Scientist: A leucine closes the target chain, offering both a greasy side chain and backbone oxygens. The target is an ArnR1-like winged helix-turn-helix domain-containing protein from Bacillota, possibly just one domain of it: MIKELYELGIITVKTPSGNPVKAYNIERTLCDILRKHNNVDIQIVSDAFKRYAKSSNKDIPRLSEYAKKLRVEKKLRAYLEVLL

The starting design is a 94-residue minibinder: DNSRELRRPVRVDGRDYTLKLYYAPDRPGAAFTLLKDANGRAVDAALFSIEGPDRFVARTGTFTAEIVRDRDDPDVWYLDLYADGRRVARARLN

Predicted structure:
């Protein structure tokens, strides 16, 4: 994985004690779940996308951009077409 | 948050649909589109492919959507919807 893809979706968040740490945002996390799709219970994946689709913080364009870069766009389309 | 939603009624061959687009004005190629029937069921959906610096295309079995920059104003983008090779709708995105 090239450095740019490794860092895709990294944000800085704070622990309860106020210390900064790096984490992937939800859009990157969803794409990583799609990359592991055959190794994850399909109900778990479906529930994650259902929760995301109902979220007020969803960013479909960002999710789509990440899915193209991570080569999971066909899998993403399959979930989004029934949820959006 | 710069993501936007667009919804447009579209009539094709006497049938009513809703075109939906999720897009970001600063990243037009990062869009996702669906065509919904009168019951709210997705007929088709697609992400956009890059066809040029000013042209992005989402092709399905039912429709083609294009996001294109205006010929004369470089700050203006349109969403064009095609069915049966004919443009059936146009919407300005910004």
């Amino acid at each position: 994985m090239i450095k740019e893809l490794y860092e895709l979706g990294i944000i800085t968040v704070k622990t309860p004690s106020g210390n900064p740490v790096k984490a992937y945002n939800i859009e990157r996390t969803l794409c990583d779940i799609l990359r592991k799709h055959n190794n994850v219970d399909i109900q778990i994946v479906s529930d994650a996308f259902k929760r995301y689709a109902k979220s007020s913080n969803k960013d479909i364009p960002r999710l789509s951009e990440y899915a193209k870069k991570l080569r999971v766009e066909k899998k993403l389309r399959a979930y989004l077409e029934v949820l959006l | 948050d710069n993501s936007r939603e667009l919804r447009r009624p579209v009539r094709v061959d006497g049938r009513d649909y809703t075109l939906k687009l999720y897009y970001a004005p600063d990243r037009p190629g990062a869009a996702f589109t669906l065509l919904k029937d009168a019951n709210g069921r997705a007929v088709d959906a697609a992400l956009f492919s890059i066809e040029g610096p000013d042209r992005f295309v989402a092709r399905t079995g039912t429709f083609t959507a294009e996001i294109v920059r205006d010929r004369d104003d470089p700050d203006v983008w349109y969403l064009d919807l095609y069915a049966d090779g004919r443009r059936v709708a146009r919407a300005r995105l910004n």

Colleague: That leucine is Leu84. All structures and binding outcomes here are computed, and none has been tested experimentally. Swaps are always in the binder, and each step is compared with the incumbent, the best design so far.

Scientist: What does K36M do, in the binder's third strand?

Colleague: It is predicted to weaken binding greatly. Lys36 hydrogen-bonds to the backbone of the target's Leu84. Methionine's side chain cannot donate that bond, which may be why no reliable complex emerges.

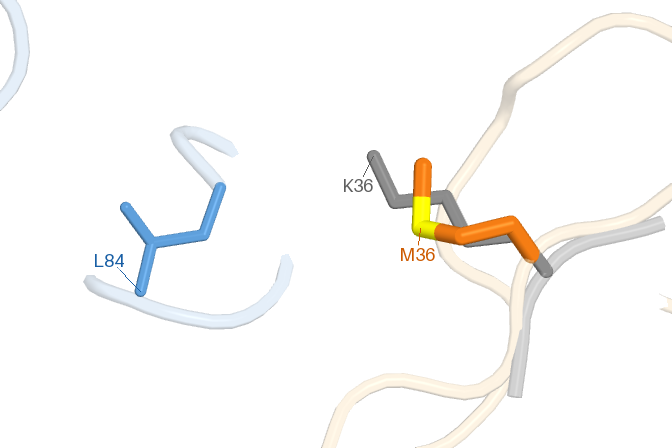
K36M overlaid on the incumbent's pose near Leu84, with the old side chain gray, the new one orange and target residues blue. Each close-up shows one of several predicted models, with close polar atoms joined by dashes; only those that persist from model to model count as bonds in the text.

Scientist: And A24M, in a loop?

Colleague: Predicted binding weakens sharply, and the binder's placement becomes uncertain. Ala24 rests against the target's Pro61, where there is probably too little room for a long side chain.

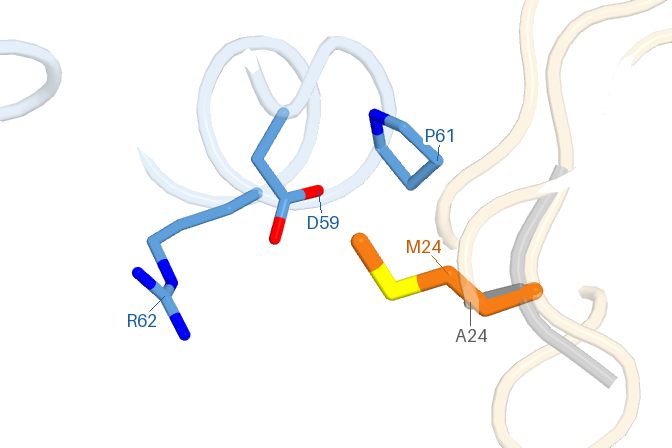
A24M overlaid on the incumbent's pose, with the target's Asp59, Pro61 and Arg62.

Scientist: What about D13G, G29H and K36Q together?

Colleague: They are predicted to weaken binding severely, leaving no dependable pose. Asp13 has no lasting target contact, but Gly29's backbone hydrogen-bonds to the target's Lys68, and Lys36 is replaced again. The loss cannot be assigned to any one swap.

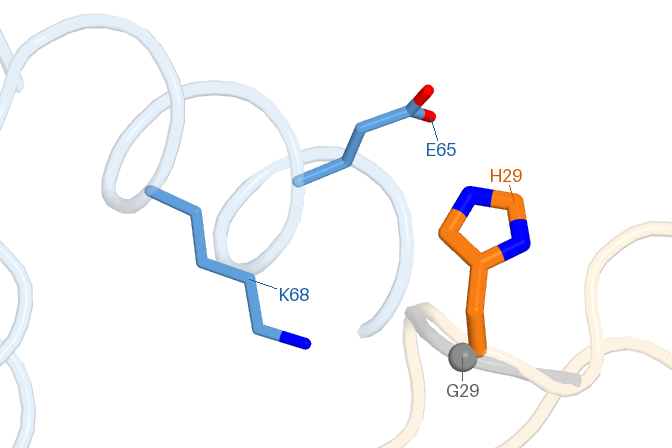
G29H beside the target's Glu65 and Lys68.

Scientist: How does A83I fare, in the eighth strand?

Colleague: It is predicted to strengthen binding and joins the incumbent. Neither alanine nor isoleucine there keeps steady contact with the target. Elsewhere, Ser3 now meets the target's Asp59, and Asp44 nears the like-charged target Glu81. These contacts don't readily explain the gain.

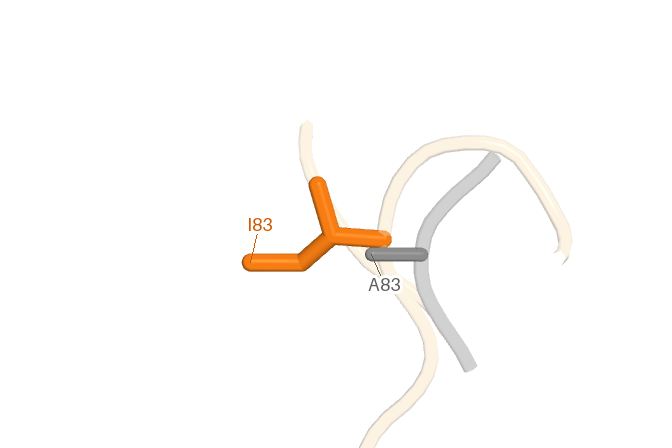
A83I, with no target residue near enough to draw.

Scientist: Next is A30L, in the loop before the third strand.

Colleague: That is predicted to weaken binding heavily. Ala30 nestles against the target's Pro61, while the leucine variant finds no convincing pose. Leucine is also hydrophobic, so its bulk is the likelier problem.

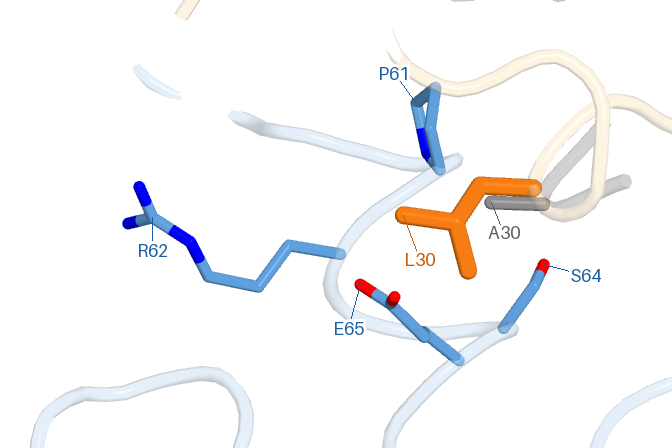
A30L overlaid on the incumbent's pose, with the target's Pro61, Arg62, Ser64 and Glu65.

Scientist: And R27K, in the same loop?

Colleague: Binding is predicted to weaken dramatically. Arg27 forms a salt bridge with the target's Glu65, and with lysine the docking becomes unreliable. The charge is kept, so arginine's reach or its broad, hydrogen-bonding guanidinium group presumably matters.

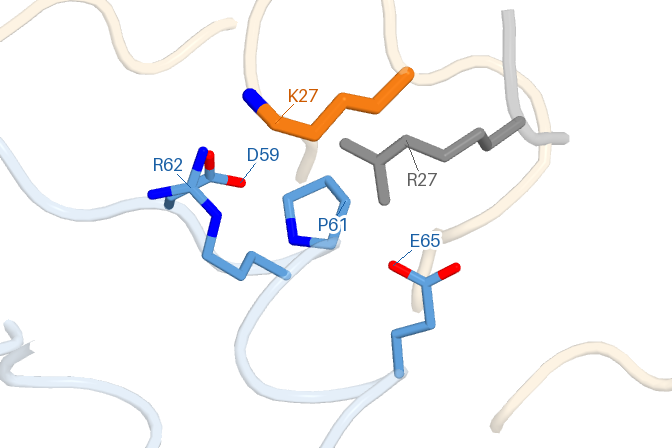
R27K overlaid on the incumbent's pose, with the target's Asp59, Pro61, Arg62 and Glu65.

Scientist: What comes of Y22L, Y23M and F32M?

Colleague: A large predicted weakening, with no trustworthy complex. Tyr22 covers the target's Ile60 and Leu84, Phe32 lies against those plus Arg77 and Leu80, and Tyr23 just grazes Pro61. Flat rings may fill this hydrophobic patch better than aliphatic chains, though the swaps aren't separated.

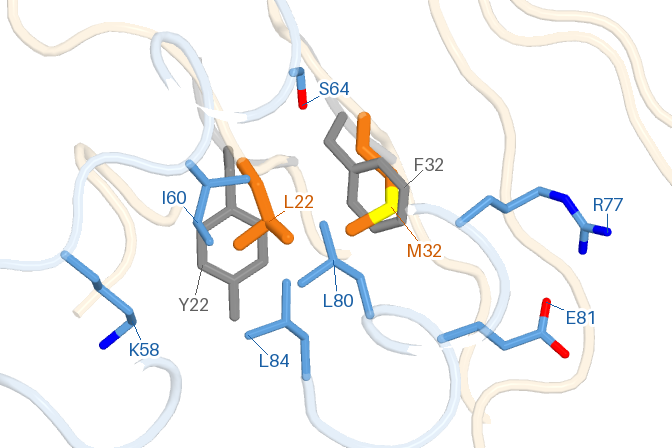
F32M and Y22L overlaid on the incumbent's pose, with target residues including Ile60, Arg77, Leu80 and Leu84.

Scientist: Back at position 30, what about A30D?

Colleague: It is predicted to weaken binding greatly, again without a settled pose. Aspartate would put a negative charge by the target's Pro61 and Glu65. Taken with leucine, this suggests a spot that suits only a small side chain.

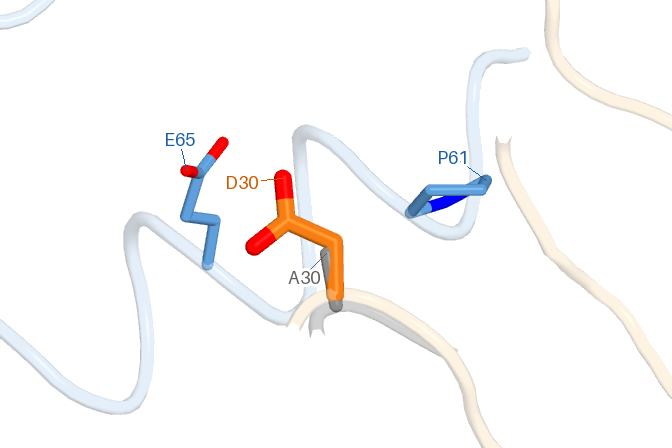
A30D overlaid on the incumbent's pose, with the target's Pro61 and Glu65.

Scientist: And L47F, in the fourth strand?

Colleague: This one is predicted to strengthen binding and is carried forward. Leu47 touches the target's Ser64, Lys68 and Glu73. Phenylalanine gives up Lys68 but reaches Leu76, Arg77 and Leu80, apparently filling the groove between target helices more fully. Leu34 also gains the target's Glu81, while Ser3 leaves its Asp59 and Phe32 its Ile60.

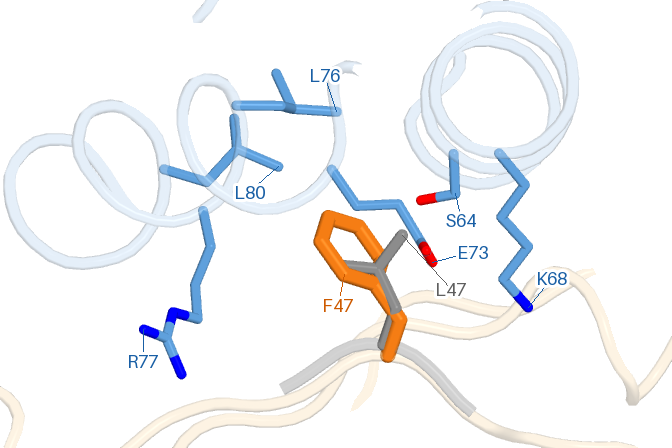
L47F among the target's Ser64, Lys68, Glu73, Leu76, Arg77 and Leu80.

Scientist: What happens with D1N, L34N and A45S?

Colleague: Together they are predicted to strengthen binding, and the incumbent takes all three. Asp1 only brushes the target's Asp59, whereas the neutral Asn1 rests on it and hydrogen-bonds to the backbone of Asn57. Leu34 lies against the target's Glu81 and Leu84, and Asn34 hydrogen-bonds to their backbones instead. Ala45 hardly reaches the target's Arg77 and Glu81, while Ser45 hydrogen-bonds to both.

Elsewhere, Ser3 regains the target's Asp59, Arg27 forms a salt bridge with it, and Lys36 bonds to the target's Glu81 backbone. Better polar pairing is a plausible cause, but no single swap can claim the credit.

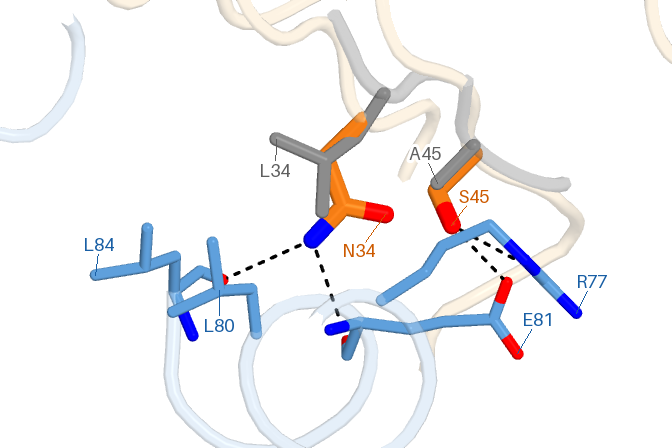
L34N and A45S with the target's Arg77, Leu80, Glu81 and Leu84.

Scientist: How about Y22F, in the second strand?

Colleague: Predicted binding is essentially unchanged, so tyrosine stays. Phenylalanine covers the same target residues, Ile60 and Leu84, suggesting the hydroxyl is dispensable. A salt bridge the incumbent has between Glu5 and the target's Lys58 drops out at no evident cost.

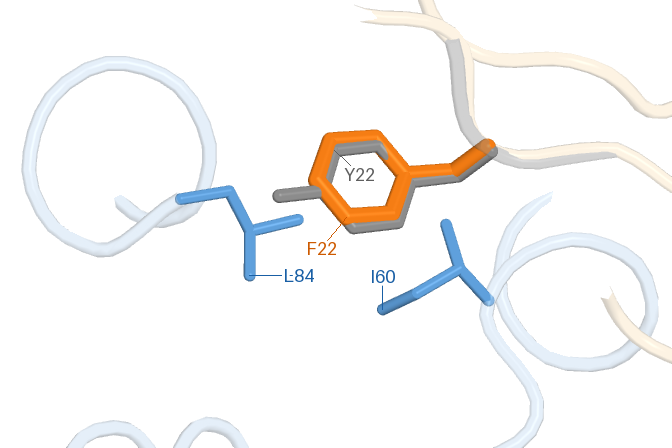
Y22F beside the target's Ile60 and Leu84.

Scientist: And N34V?

Colleague: It is predicted to leave binding about level, and the incumbent stands. Valine only skims the target's Glu81 and Leu84, losing asparagine's hydrogen bonds. Glu5's salt bridge and Lys36's bond to Glu81 go too. So Asn34's bonds seem not to be essential.

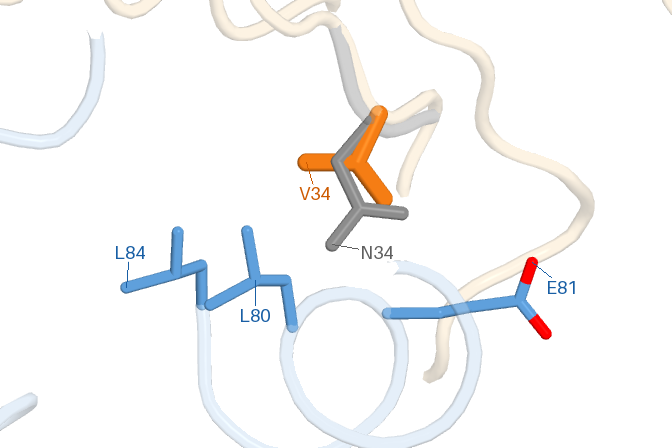
N34V with the target's Leu80, Glu81 and Leu84.

Scientist: What do K20W, A46L and F47Q give?

Colleague: They are predicted to weaken binding substantially. Lys20 and Trp20 both scarcely touch the target's Leu84, and Leu46 loses alanine's faint contact with Arg77. Gln47 hydrogen-bonds to the target's Ser64 and still meets Glu73, but abandons Leu76, Arg77 and Leu80. Arg27 and Ala30 also lose the target's Glu65, and Arg27 nears its like-charged Arg62. Emptying the hydrophobic groove is a likely cause, though not an isolated one.

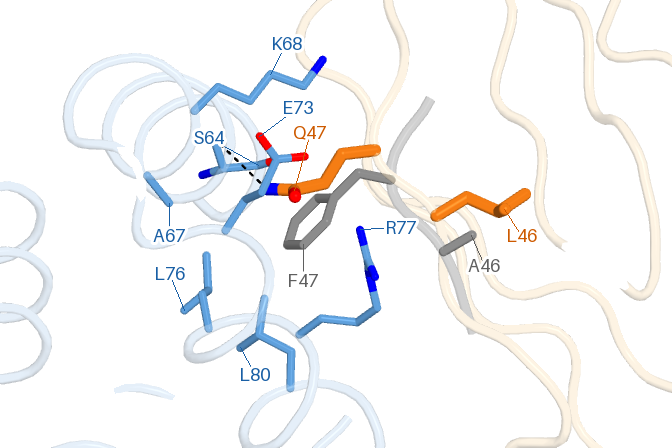
F47Q and A46L with target residues including Ser64, Glu73, Leu76, Arg77 and Leu80.

Scientist: What of S3K, near the binder's N-terminus?

Colleague: No real change in binding is predicted, so it isn't kept. Lysine retains serine's contacts with the target's Asp59 and Pro61 and adds Lys58. However, Asn1's bond to the target's Asn57 and Arg27's bridge to Asp59 vanish, perhaps cancelling any benefit.

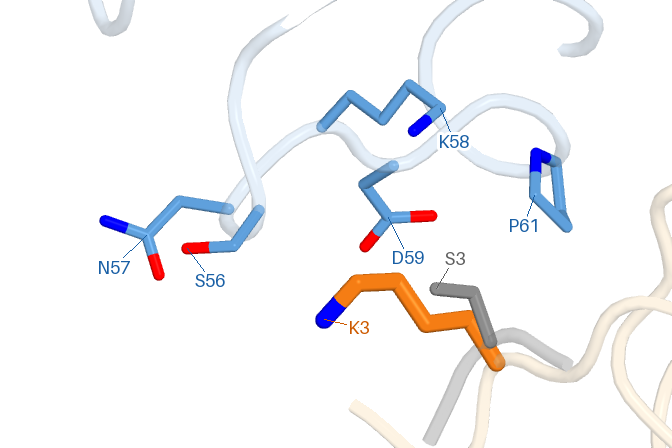
S3K near the target's Asn57, Lys58, Asp59 and Pro61.

Scientist: And Y22H?

Colleague: Modelled binding holds steady, and Tyr22 remains. Histidine still lies against the target's Ile60 and Leu84. As with phenylalanine, a flat ring appears to be enough.

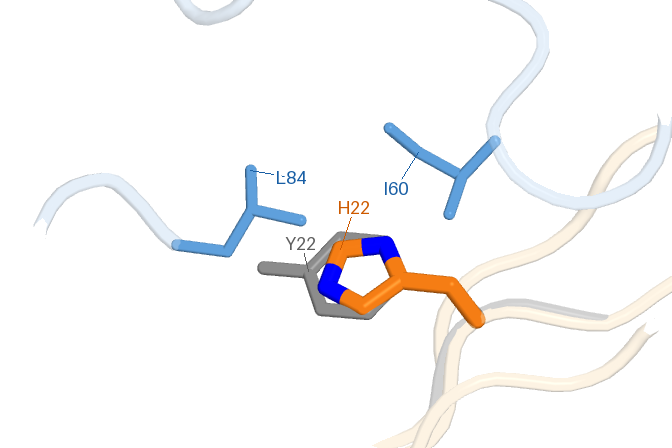
Y22H beside the target's Ile60 and Leu84.

Scientist: Does E5D, in the first strand, make a difference?

Colleague: Hardly any to predicted binding, so the incumbent is unchanged. The shorter aspartate keeps the salt bridge to the target's Lys58, whose flexible side chain can probably accommodate either acid. Asn34 also settles against the target's Glu81.

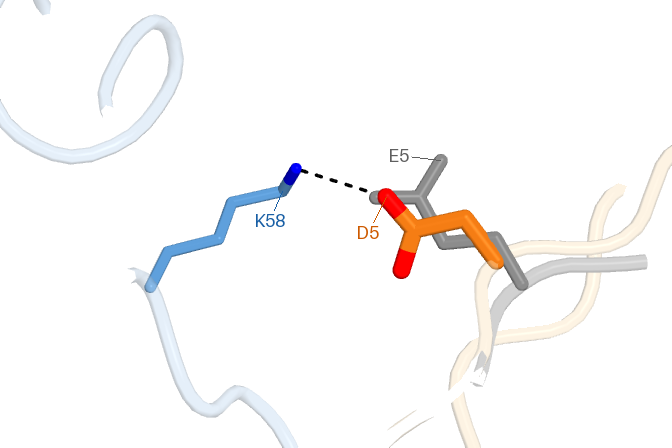
E5D with the target's Lys58.

Scientist: How do S3D, N34R and S45A fare?

Colleague: Binding is predicted to weaken drastically, with no credible pose. Asp3 would put an acid beside the target's Asp59, Arg34 brings bulk where asparagine bonds to the backbone of the target's Glu81 and Leu84, and Ala45 drops serine's hydroxyl. Any could contribute, although earlier incumbents do dock with Ala45.

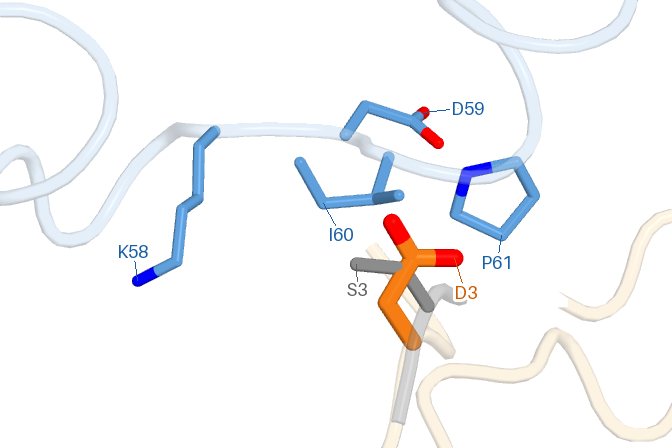
S3D overlaid on the incumbent's pose, with the target's Lys58, Asp59, Ile60 and Pro61.

Scientist: What about A42P, in the loop before the fourth strand?

Colleague: It is predicted to be neutral for binding and isn't adopted. Proline touches the target's Glu81 just as alanine does, so the loop seems to tolerate the stiffer backbone.

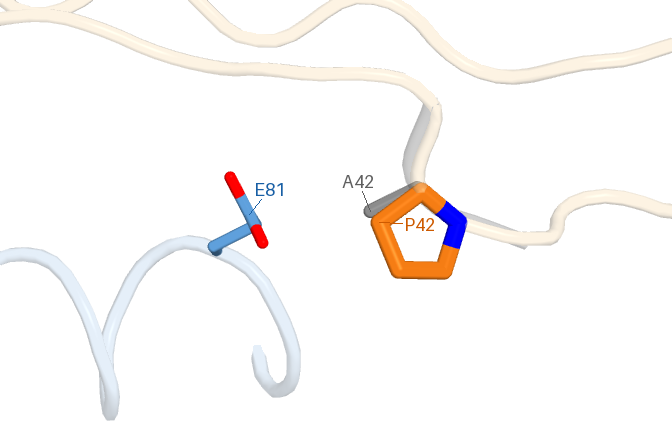
A42P beside the target's Glu81.

Scientist: And S45I?

Colleague: That swap is predicted to weaken binding greatly. Isoleucine presses against the target's Arg77 and Glu81 and makes a backbone hydrogen bond to Arg77, but lacks the hydroxyl that serine offers both. Arg27 and Ala30 lose their packing against the target's Glu65, and Asn34 its bond to Glu81. A bulky, nonpolar group between charged residues probably shifts the binder.

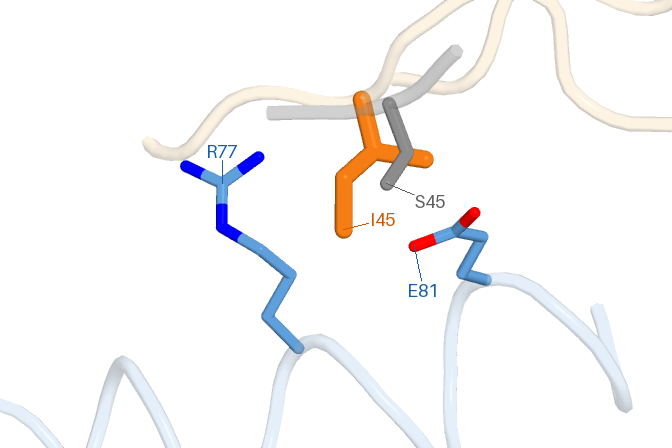
S45I with the target's Arg77 and Glu81.

Scientist: Which design comes out best overall?

Colleague: The one carrying A83I, L47F, D1N, L34N and A45S. It is predicted to bind far more strongly than the start, with a confidently modelled interface. Its sequence is: NNSRELRRPVRVDGRDYTLKLYYAPDRPGAAFTNLKDANGRAVDSAFFSIEGPDRFVARTGTFTAEIVRDRDDPDVWYLDLYIDGRRVARARLN

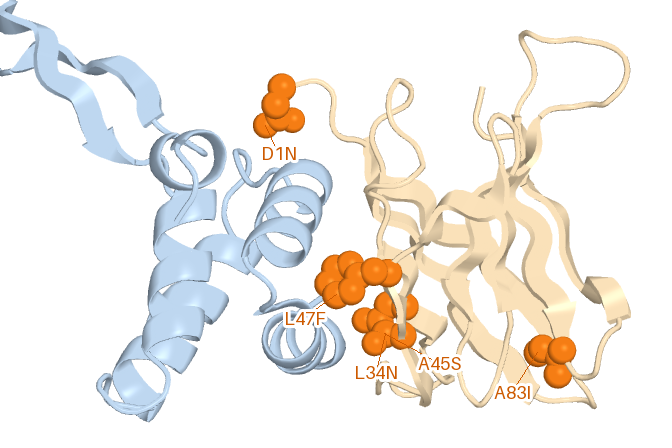
The final complex, with the target pale blue, the binder pale orange and side chains that differ from the start as orange spheres.

Scientist: So what does this target want from a binder?

Colleague: The predictions favor aromatic rings on its hydrophobic surface: Phe47 in the groove by the target's Leu76, Arg77 and Leu80, Phe32 over Leu80 and Leu84, and tyrosine, phenylalanine or histidine at binder position 22, over Ile60 and Leu84.

Around those, they favor specific polar partners: Arg27 for the target's Glu65 and Asp59, Lys36 for the backbone at its C-terminus, and a small residue at 45, with serine able to bond to both Arg77 and Glu81. The binder's Ala24 and Ala30 should stay small against the target's Pro61, while backbones at binder positions 29 and 48 engage its Lys68. Binder positions 3, 5, 34 and 42 allow some variation.

The swaps to avoid, by these predictions, are bulk at 24, 30 or 45, an acid at 30, lysine at 27 and methionine at 36. Replacing the rings with aliphatic chains or glutamine also looks risky, though that evidence comes only from combined swaps.